The target is a cation transporter from Bacillales, possibly just one domain of the full protein. The site on it is formed mainly by two helices and the loops nearby, and includes several acidic side chains alongside small hydrophobic patches. The binder is an antibody Fv with a heavy and a light chain.

Target sequence: MITAKMIVQNMKTEQDKQKVDAVLHDVWGVRQVEADLTTKEVLISYNENAASLHDFEQAIIDCGYQLAPQAE

Starting design: VH: QVQLQQSGAELAKPGASVNLSCKASGYTFTSYYMHWVKQRPGQGLEWIGYILAKYGFISYNQQFKDKATLTADKSSSTAYMQLSRLTYEDSSVYYCARLPIRGGGGPYAMDVWGTGTTVTVSS VL: DVLMTQIPLSLPVSLGDQASISCRSSQNLVLSDGESYLEWYLQKPGQSPKLLIYKVSNLASGVPDRFSGSGSGTDFTLKISRVEAEDLGVYYCFQRYQVPPTFGSGTKLEIK

Structure prediction before any mutation:
Amino acid sequence: MITAKMIVQNMKTEQDKQKVDAVLHDVWGVRQVEADLTTKEVLISYNENAASLHDFEQAIIDCGYQLAPQAE
Amino acid sequence: QVQLQQSGAELAKPGASVNLSCKASGYTFTSYYMHWVKQRPGQGLEWIGYILAKYGFISYNQQFKDKATLTADKSSSTAYMQLSRLTYEDSSVYYCARLPIRGGGGPYAMDVWGTGTTVTVSS
Amino acid sequence: DVLMTQIPLSLPVSLGDQASISCRSSQNLVLSDGESYLEWYLQKPGQSPKLLIYKVSNLASGVPDRFSGSGSGTDFTLKISRVEAEDLGVYYCFQRYQVPPTFGSGTKLEIK
Repeated sequence: MITAKMIVQNMKTEQDKQKVDAVLHDVWGVRQVEADLTTKEVLISYNENAASLHDFEQAIIDCGYQLAPQAE
Repeated sequence: QVQLQQSGAELAKPGASVNLSCKASGYTFTSYYMHWVKQRPGQGLEWIGYILAKYGFISYNQQFKDKATLTADKSSSTAYMQLSRLTYEDSSVYYCARLPIRGGGGPYAMDVWGTGTTVTVSS
Repeated sequence: DVLMTQIPLSLPVSLGDQASISCRSSQNLVLSDGESYLEWYLQKPGQSPKLLIYKVSNLASGVPDRFSGSGSGTDFTLKISRVEAEDLGVYYCFQRYQVPPTFGSGTKLEIK
């Protein structure tokens, strides 16, 4: 179990938060998703043997949201 | 076989509305986004929006938010697009195309497109 | 919106020639992991677009290996090592990394 953090730049409303939450929970291996509309931060607790950061990025982009560049 | 069968050609007058359909077969309808794309005669492709029937999520290109209305019927595996207040600029071929919800091992892109529906707006 | 510029707009060739099509985005399409969501579609006359390449360089199922894709950042290229008659049509690059997703203007591959 590890945690990833992403910044979802255009997540502005509760509806946006619900979309992001739903599509991330569809990724197999995700345990917990916490999204904050003020900071635009999304924290994902997941099984690193079942999922990767790439899977979460794909899910967010595909549902129409923009990710901030990350420093890694 | 995976197929997206679109409804037949539409001839409409300015100011009217038309409803276009895209019937999916050969795959799980709720596991894919359905995207809609416009192509004017002799011109390129414009993204209209998507619907994800699993959750009822819809997203529009801002240029089309007052023109297009996307719906889906899970029981018939059919996506719909209504075009309202038609003008001559709405005369185009309209395509549906699927996109997987989750990446997997295959093409993570719009791998299957519908047959296209031609809409002609004429007085 | 991300502007996708294709060069050339028209590419006349003889069968058997090499062909090269350029696509440039107005914004960087690269994520922190180096992936770019850049795709190539071919629309043959009278047909729907068909997926050729996804994630810059991956051939879709059934696409011949005479097709290749490359590039990163803002500059992307599709190449055909030996053009065949079935390759004729309009090629579109497509980004879905930034909202709204956008297509390039198209490159028509046609016989001289």

All structures and effects here are computed, coming from comparisons of predicted interfaces rather than from measurements. Numbering runs sequentially along each chain, not by an antibody scheme. Binder residues are labelled heavy or light, and all others belong to the target.

## Step 1: light R96K

Light R96K leaves predicted binding about the same. Lysine in this CDR-L3 position forms the same salt bridge with D62 as arginine, so either positive group seems to serve. The starting design remains the best design so far.

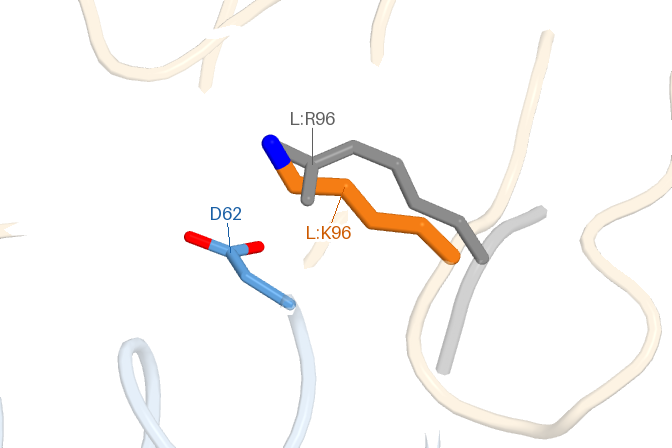
Light R96K beside D62, with the old side chain gray, the new one orange and target residues blue. These views use one predicted model apiece and draw its polar contacts as dashes; the text counts only contacts that most of the models share.

## Step 2: heavy Y108R + light Q98H

Heavy Y108R + light Q98H comes out ahead in the prediction. In CDR-H3, arginine keeps the tyrosine's contact with Q58 and adds a salt bridge to D62. In CDR-L3, histidine hydrogen-bonds to Q66, which glutamine only rested against. Either new interaction could explain the gain, and both changes are carried forward.

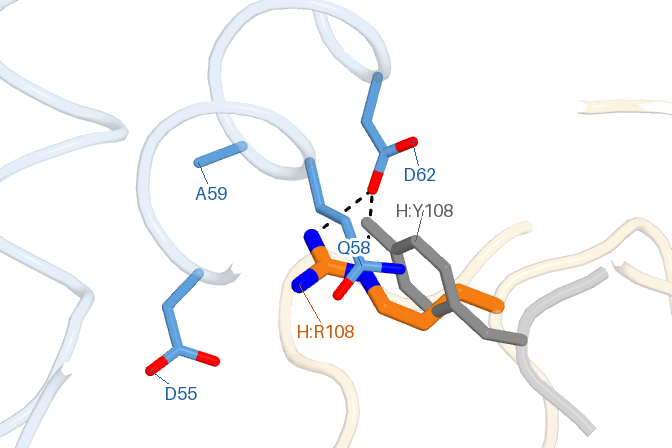
Heavy Y108R with D55, Q58, A59 and D62.

## Step 3: heavy F57G + light K55T

Heavy F57G + light K55T is predicted to bind far worse and is dropped. Heavy F57, in CDR-H2, lies against K19 and A22, while light K55, in CDR-L2, hydrogen-bonds to H54. The variant cannot be placed reliably on the target. Removing the ring and shortening the lysine could each contribute.

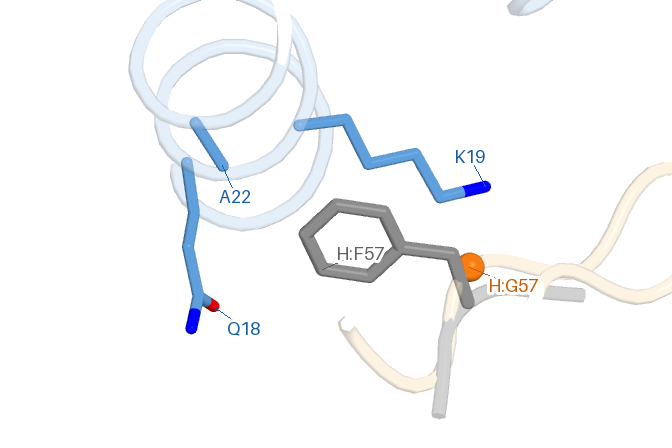
Heavy F57G near Q18, K19 and A22, laid onto the earlier design's pose.

## Step 4: heavy Y33E + light Y37F

Heavy Y33E + light Y37F brings a large predicted loss and is discarded. Heavy Y33, in CDR-H1, covers D62 and C63 and hydrogen-bonds to the C63 backbone. Light Y37, in CDR-L1, touches Q58 and I61 and hydrogen-bonds to Q58. With no trustworthy pose, the cause is uncertain: glutamate may repel D62, and phenylalanine lacks the hydrogen-bonding hydroxyl.

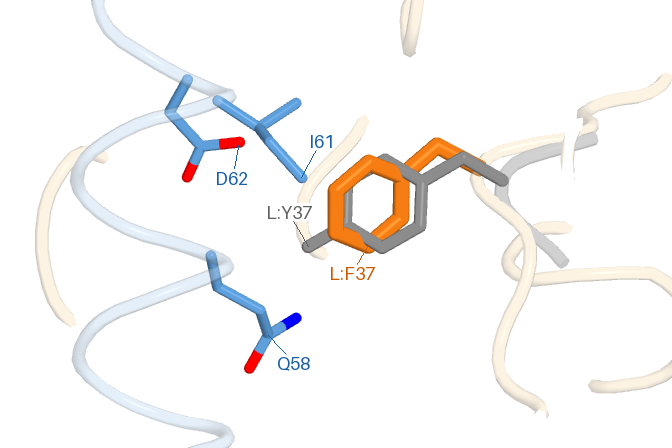
Light Y37F near Q58, I61 and D62, laid onto the earlier design's pose.

## Step 5: heavy Y50S + heavy F57K

Heavy Y50S + heavy F57K is expected to reduce affinity sharply and is not kept. CDR-H2 loses both the tyrosine that touches C63 and bonds to its backbone, and the phenylalanine against K19 and A22. The new pose is uncertain, but serine probably leaves a gap, and lysine may be unwelcome beside the positive K19.

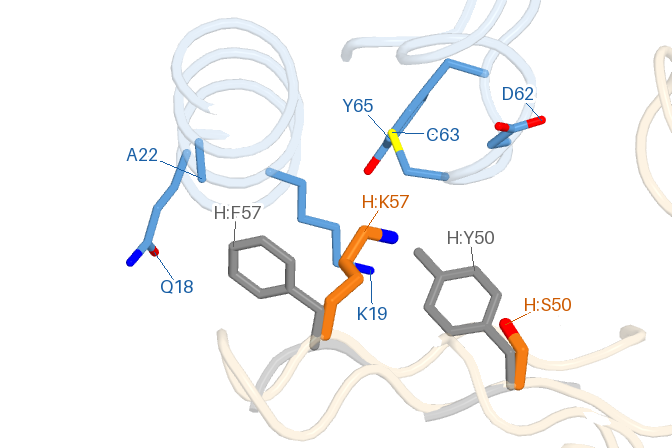
Heavy Y50S + heavy F57K near K19, A22, D62 and C63, laid onto the earlier design's pose.

## Step 6: heavy Y55S

Heavy Y55S alone falls far behind in the prediction and is dropped. This CDR-H2 tyrosine rests on A22 and D26 and hydrogen-bonds to D26. The variant has no dependable pose. Serine also has a hydroxyl, but presumably lacks the reach and surface that the ring provides.

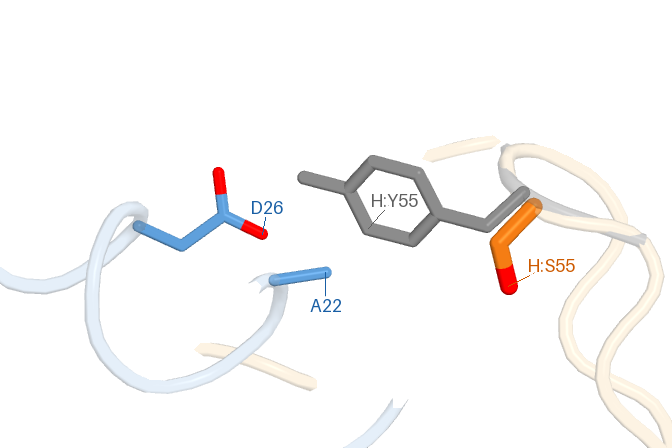
Heavy Y55S near A22 and D26, laid onto the earlier design's pose.

## Step 7: heavy Y50F + light Y97F

Heavy Y50F + light Y97F is predicted to make little difference, so the best design so far stands. Heavy F50 gives up the hydrogen bond to the C63 backbone but touches C63 and G64, and light F97, in CDR-L3, stays against I61. The bond from light Y37 to Q58 also disappears. With the rings in place, these hydrogen bonds appear dispensable.

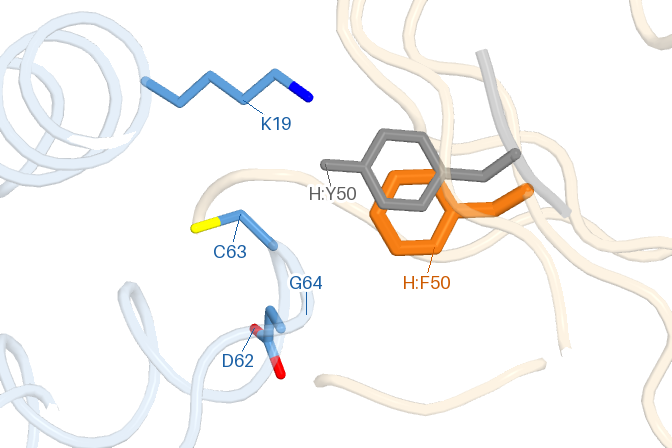
Heavy Y50F with K19, D62, C63 and G64.

## Step 8: light D33Y + light R96K

Light D33Y + light R96K is expected to enhance affinity, and both changes are kept. The CDR-L1 aspartate hydrogen-bonded to H54, but in the starting design it also sat near the like-charged E57. Tyrosine removes that charge and lies against L53 and H54, while light K96 preserves the D62 salt bridge. Since light R96K alone was neutral in step 1, the tyrosine is the likelier source of the gain.

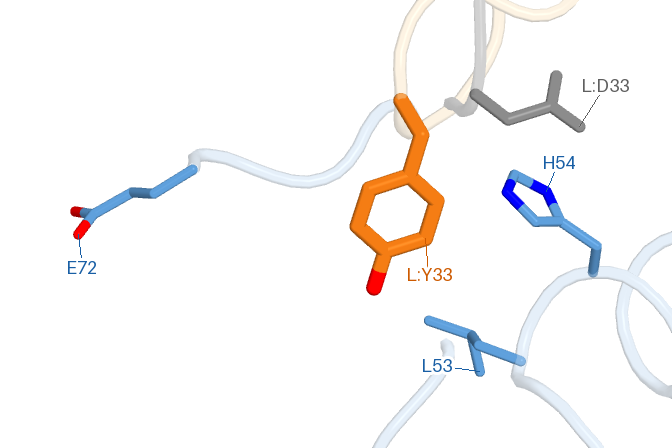
Light D33Y with L53, H54 and E72.

## Step 9: heavy G103K

Heavy G103K is predicted to bind better and becomes the best design so far. The CDR-H3 glycine made no consistent contact, whereas lysine reaches D55 and forms a salt bridge. Nearby contacts shift too, with light K55 now hydrogen-bonding to Q58. The gain most likely comes from giving this acidic residue a positive partner.

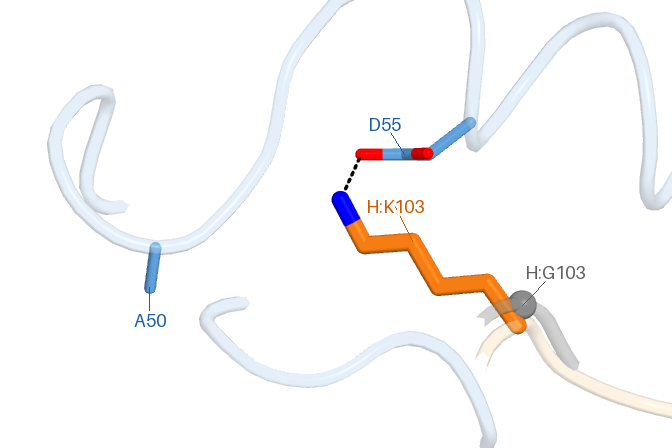
Heavy G103K with A50 and D55.

## Step 10: light Y97F

Light Y97F is neutral in the prediction and is not adopted. In the current design the tyrosine touches I61 and hydrogen-bonds to the L67 backbone. Phenylalanine keeps only the I61 contact, again suggesting that the hydroxyl adds little.

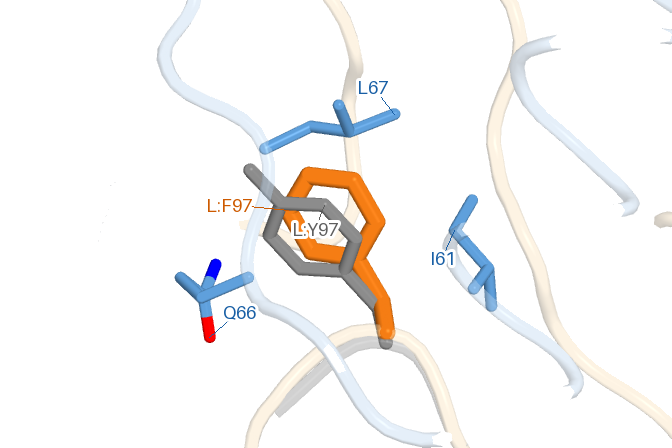
Light Y97F with I61, Q66 and L67.

## Step 11: light S32K + light Y33D

Light S32K + light Y33D is expected to hurt and is dropped. Lysine touches L53 and Q70 but loses the serine's hydrogen bond to the Q70 backbone. Aspartate bonds to H54, yet gives up the ring's contacts with L53, E57 and Q70 and brings negative charge close to E57. That fits step 8, although the lysine may share the blame.

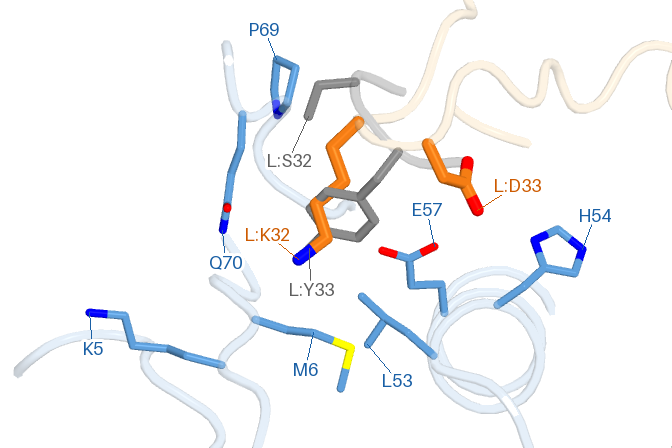
Light S32K + light Y33D with L53, H54, E57 and Q70.

## Step 12: heavy M110L + light Y97F

With heavy M110L + light Y97F, predicted affinity hardly moves, and neither change is kept. Heavy position 110, in CDR-H3, has no lasting target contact with either side chain. Light F97 once more holds I61 while losing the bond to L67.

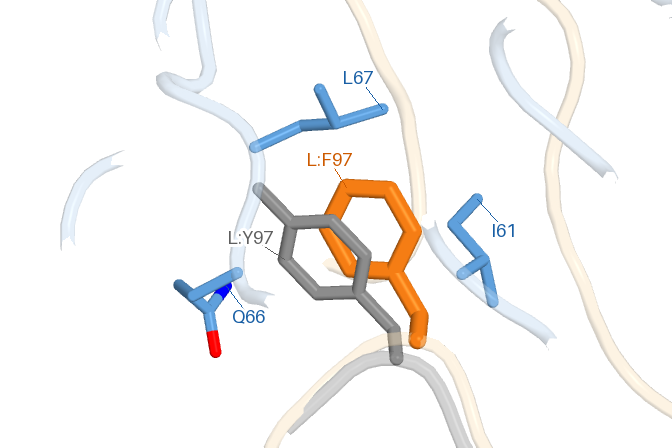
Light Y97F with I61, Q66 and L67.

## Step 13: light V30Q

Light V30Q yields neither a predicted gain nor a loss and is set aside. Neither valine nor glutamine engages the target steadily from this CDR-L1 position, so the added polar group seems to find no partner.

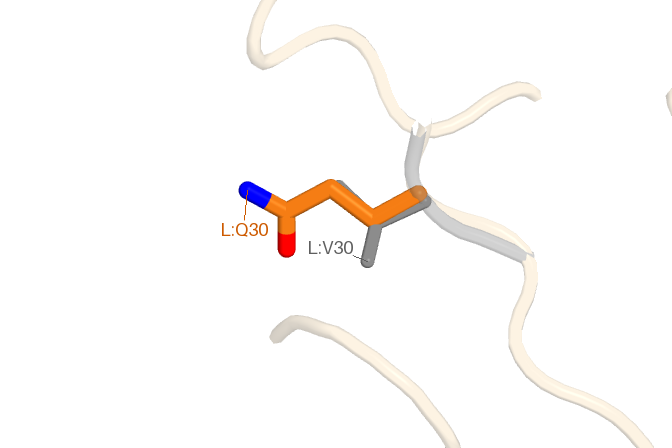
Light V30Q, with no target residue close enough to be drawn.

## Step 14: heavy F57Y

Heavy F57Y comes out far behind in the prediction and is discarded. Tyrosine keeps the contacts with K19 and A22 and adds a hydrogen bond to the Q18 backbone, while light Y33 loses its contact with E57. These differences do not explain so large a loss. An extra modelled hydrogen bond is no guarantee of improvement.

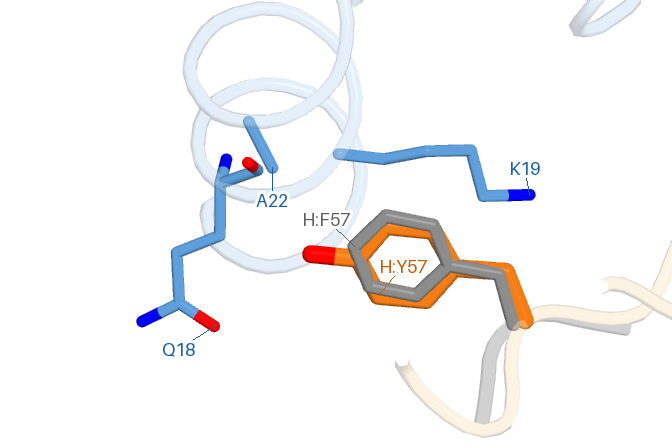
Heavy F57Y with Q18, K19 and A22.

## Step 15: heavy M110L + light V99Q

Heavy M110L + light V99Q ends up level in the prediction and is not carried forward. Heavy L110 again stays clear of the target. In CDR-L3, valine only grazes N10, G64 and Q66, and glutamine settles against G64 with no evident benefit.

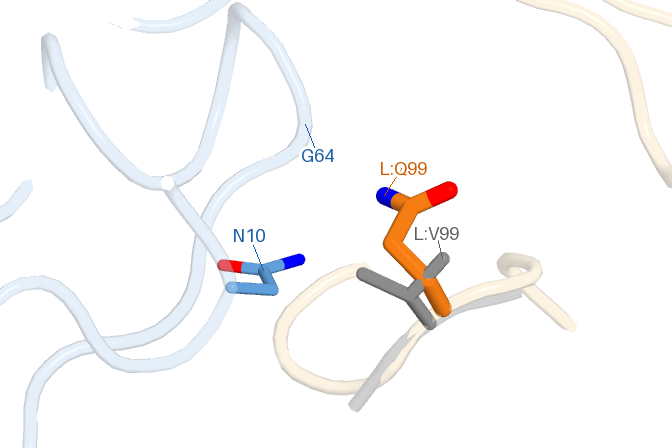
Light V99Q with N10 and G64.

## Step 16: heavy F57I + light Y97A

Heavy F57I + light Y97A is predicted to bind worse and is dropped. Isoleucine still touches K19 but no longer A22. Alanine loses the I61 contact and the bond to L67, though its backbone bonds to Q66. Both changes replace a ring with something smaller, so lost packing at either position could be responsible.

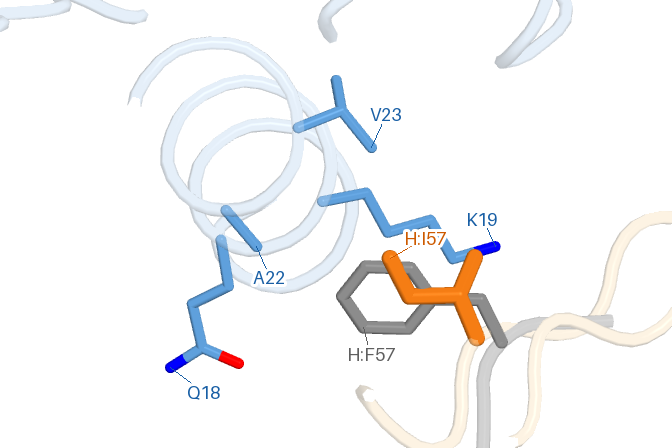
Heavy F57I with Q18, K19, A22 and V23.

## Step 17: heavy I101S + light V30Q

Heavy I101S + light V30Q has no clear predicted effect, leaving the best design so far in place. The CDR-H3 isoleucine only brushes D26, and neither new side chain makes a steady contact. Both positions appear peripheral.

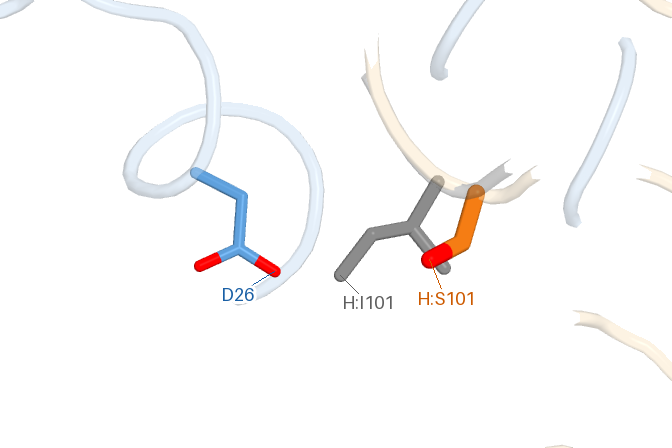
Heavy I101S near D26.

## Step 18: heavy R108Y + light Y33D

Heavy R108Y + light Y33D, which restores two starting residues, gives a large predicted loss and is not kept. Heavy Y108 loses the D62 salt bridge and the Q58 contact. Light D33 touches H54 but leaves L53 and Q70 and sits near the negative E57. Together these support the readings of steps 2 and 8, without showing which reversal costs more.

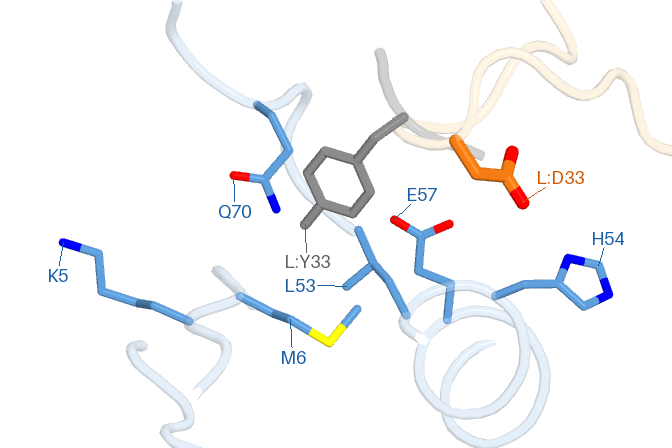
Light Y33D with L53, H54, E57 and Q70.

## The final design and what the target wants

The best design overall comes from step 9 and carries heavy G103K + heavy Y108R + light D33Y + light R96K + light Q98H. It is predicted to bind far better than the start, with a confidently modelled interface.

Final design: VH: QVQLQQSGAELAKPGASVNLSCKASGYTFTSYYMHWVKQRPGQGLEWIGYILAKYGFISYNQQFKDKATLTADKSSSTAYMQLSRLTYEDSSVYYCARLPIRKGGGPRAMDVWGTGTTVTVSS VL: DVLMTQIPLSLPVSLGDQASISCRSSQNLVLSYGESYLEWYLQKPGQSPKLLIYKVSNLASGVPDRFSGSGSGTDFTLKISRVEAEDLGVYYCFQKYHVPPTFGSGTKLEIK

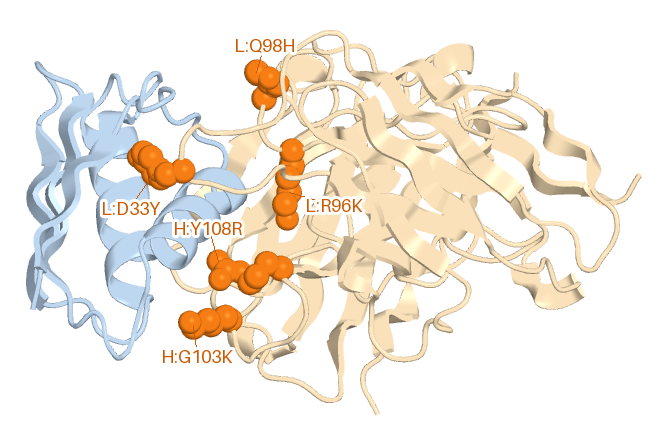
The whole final complex, with the target pale blue, the binder pale orange and side chains that differ from the start as orange spheres.

The predictions favor positive side chains facing the target's aspartates: lysine at heavy 103 for D55, and arginine at heavy 108 with lysine or arginine at light 96 for D62. Heavy K54 and heavy R102 pair with D26 in the model, though neither was varied. Near L53, H54 and E57, the predictions prefer tyrosine to aspartate at light 33.

They also favor keeping the aromatic contacts, most clearly heavy Y55 against A22 and D26, and heavy F57 against K19 and A22, where even tyrosine is a large predicted loss. Tyrosine or phenylalanine appears to serve at heavy 50 by C63 and at light 97 by I61. Heavy Y33, light Y37 and light H98 are reasonable to retain, although each was tested only in a pair.

Changes at heavy 101, heavy 110, light 30 and light 99 offered no predicted benefit. What the predictions disfavor is shrinking the rings that lie on the target, or placing negative charge beside its acidic residues.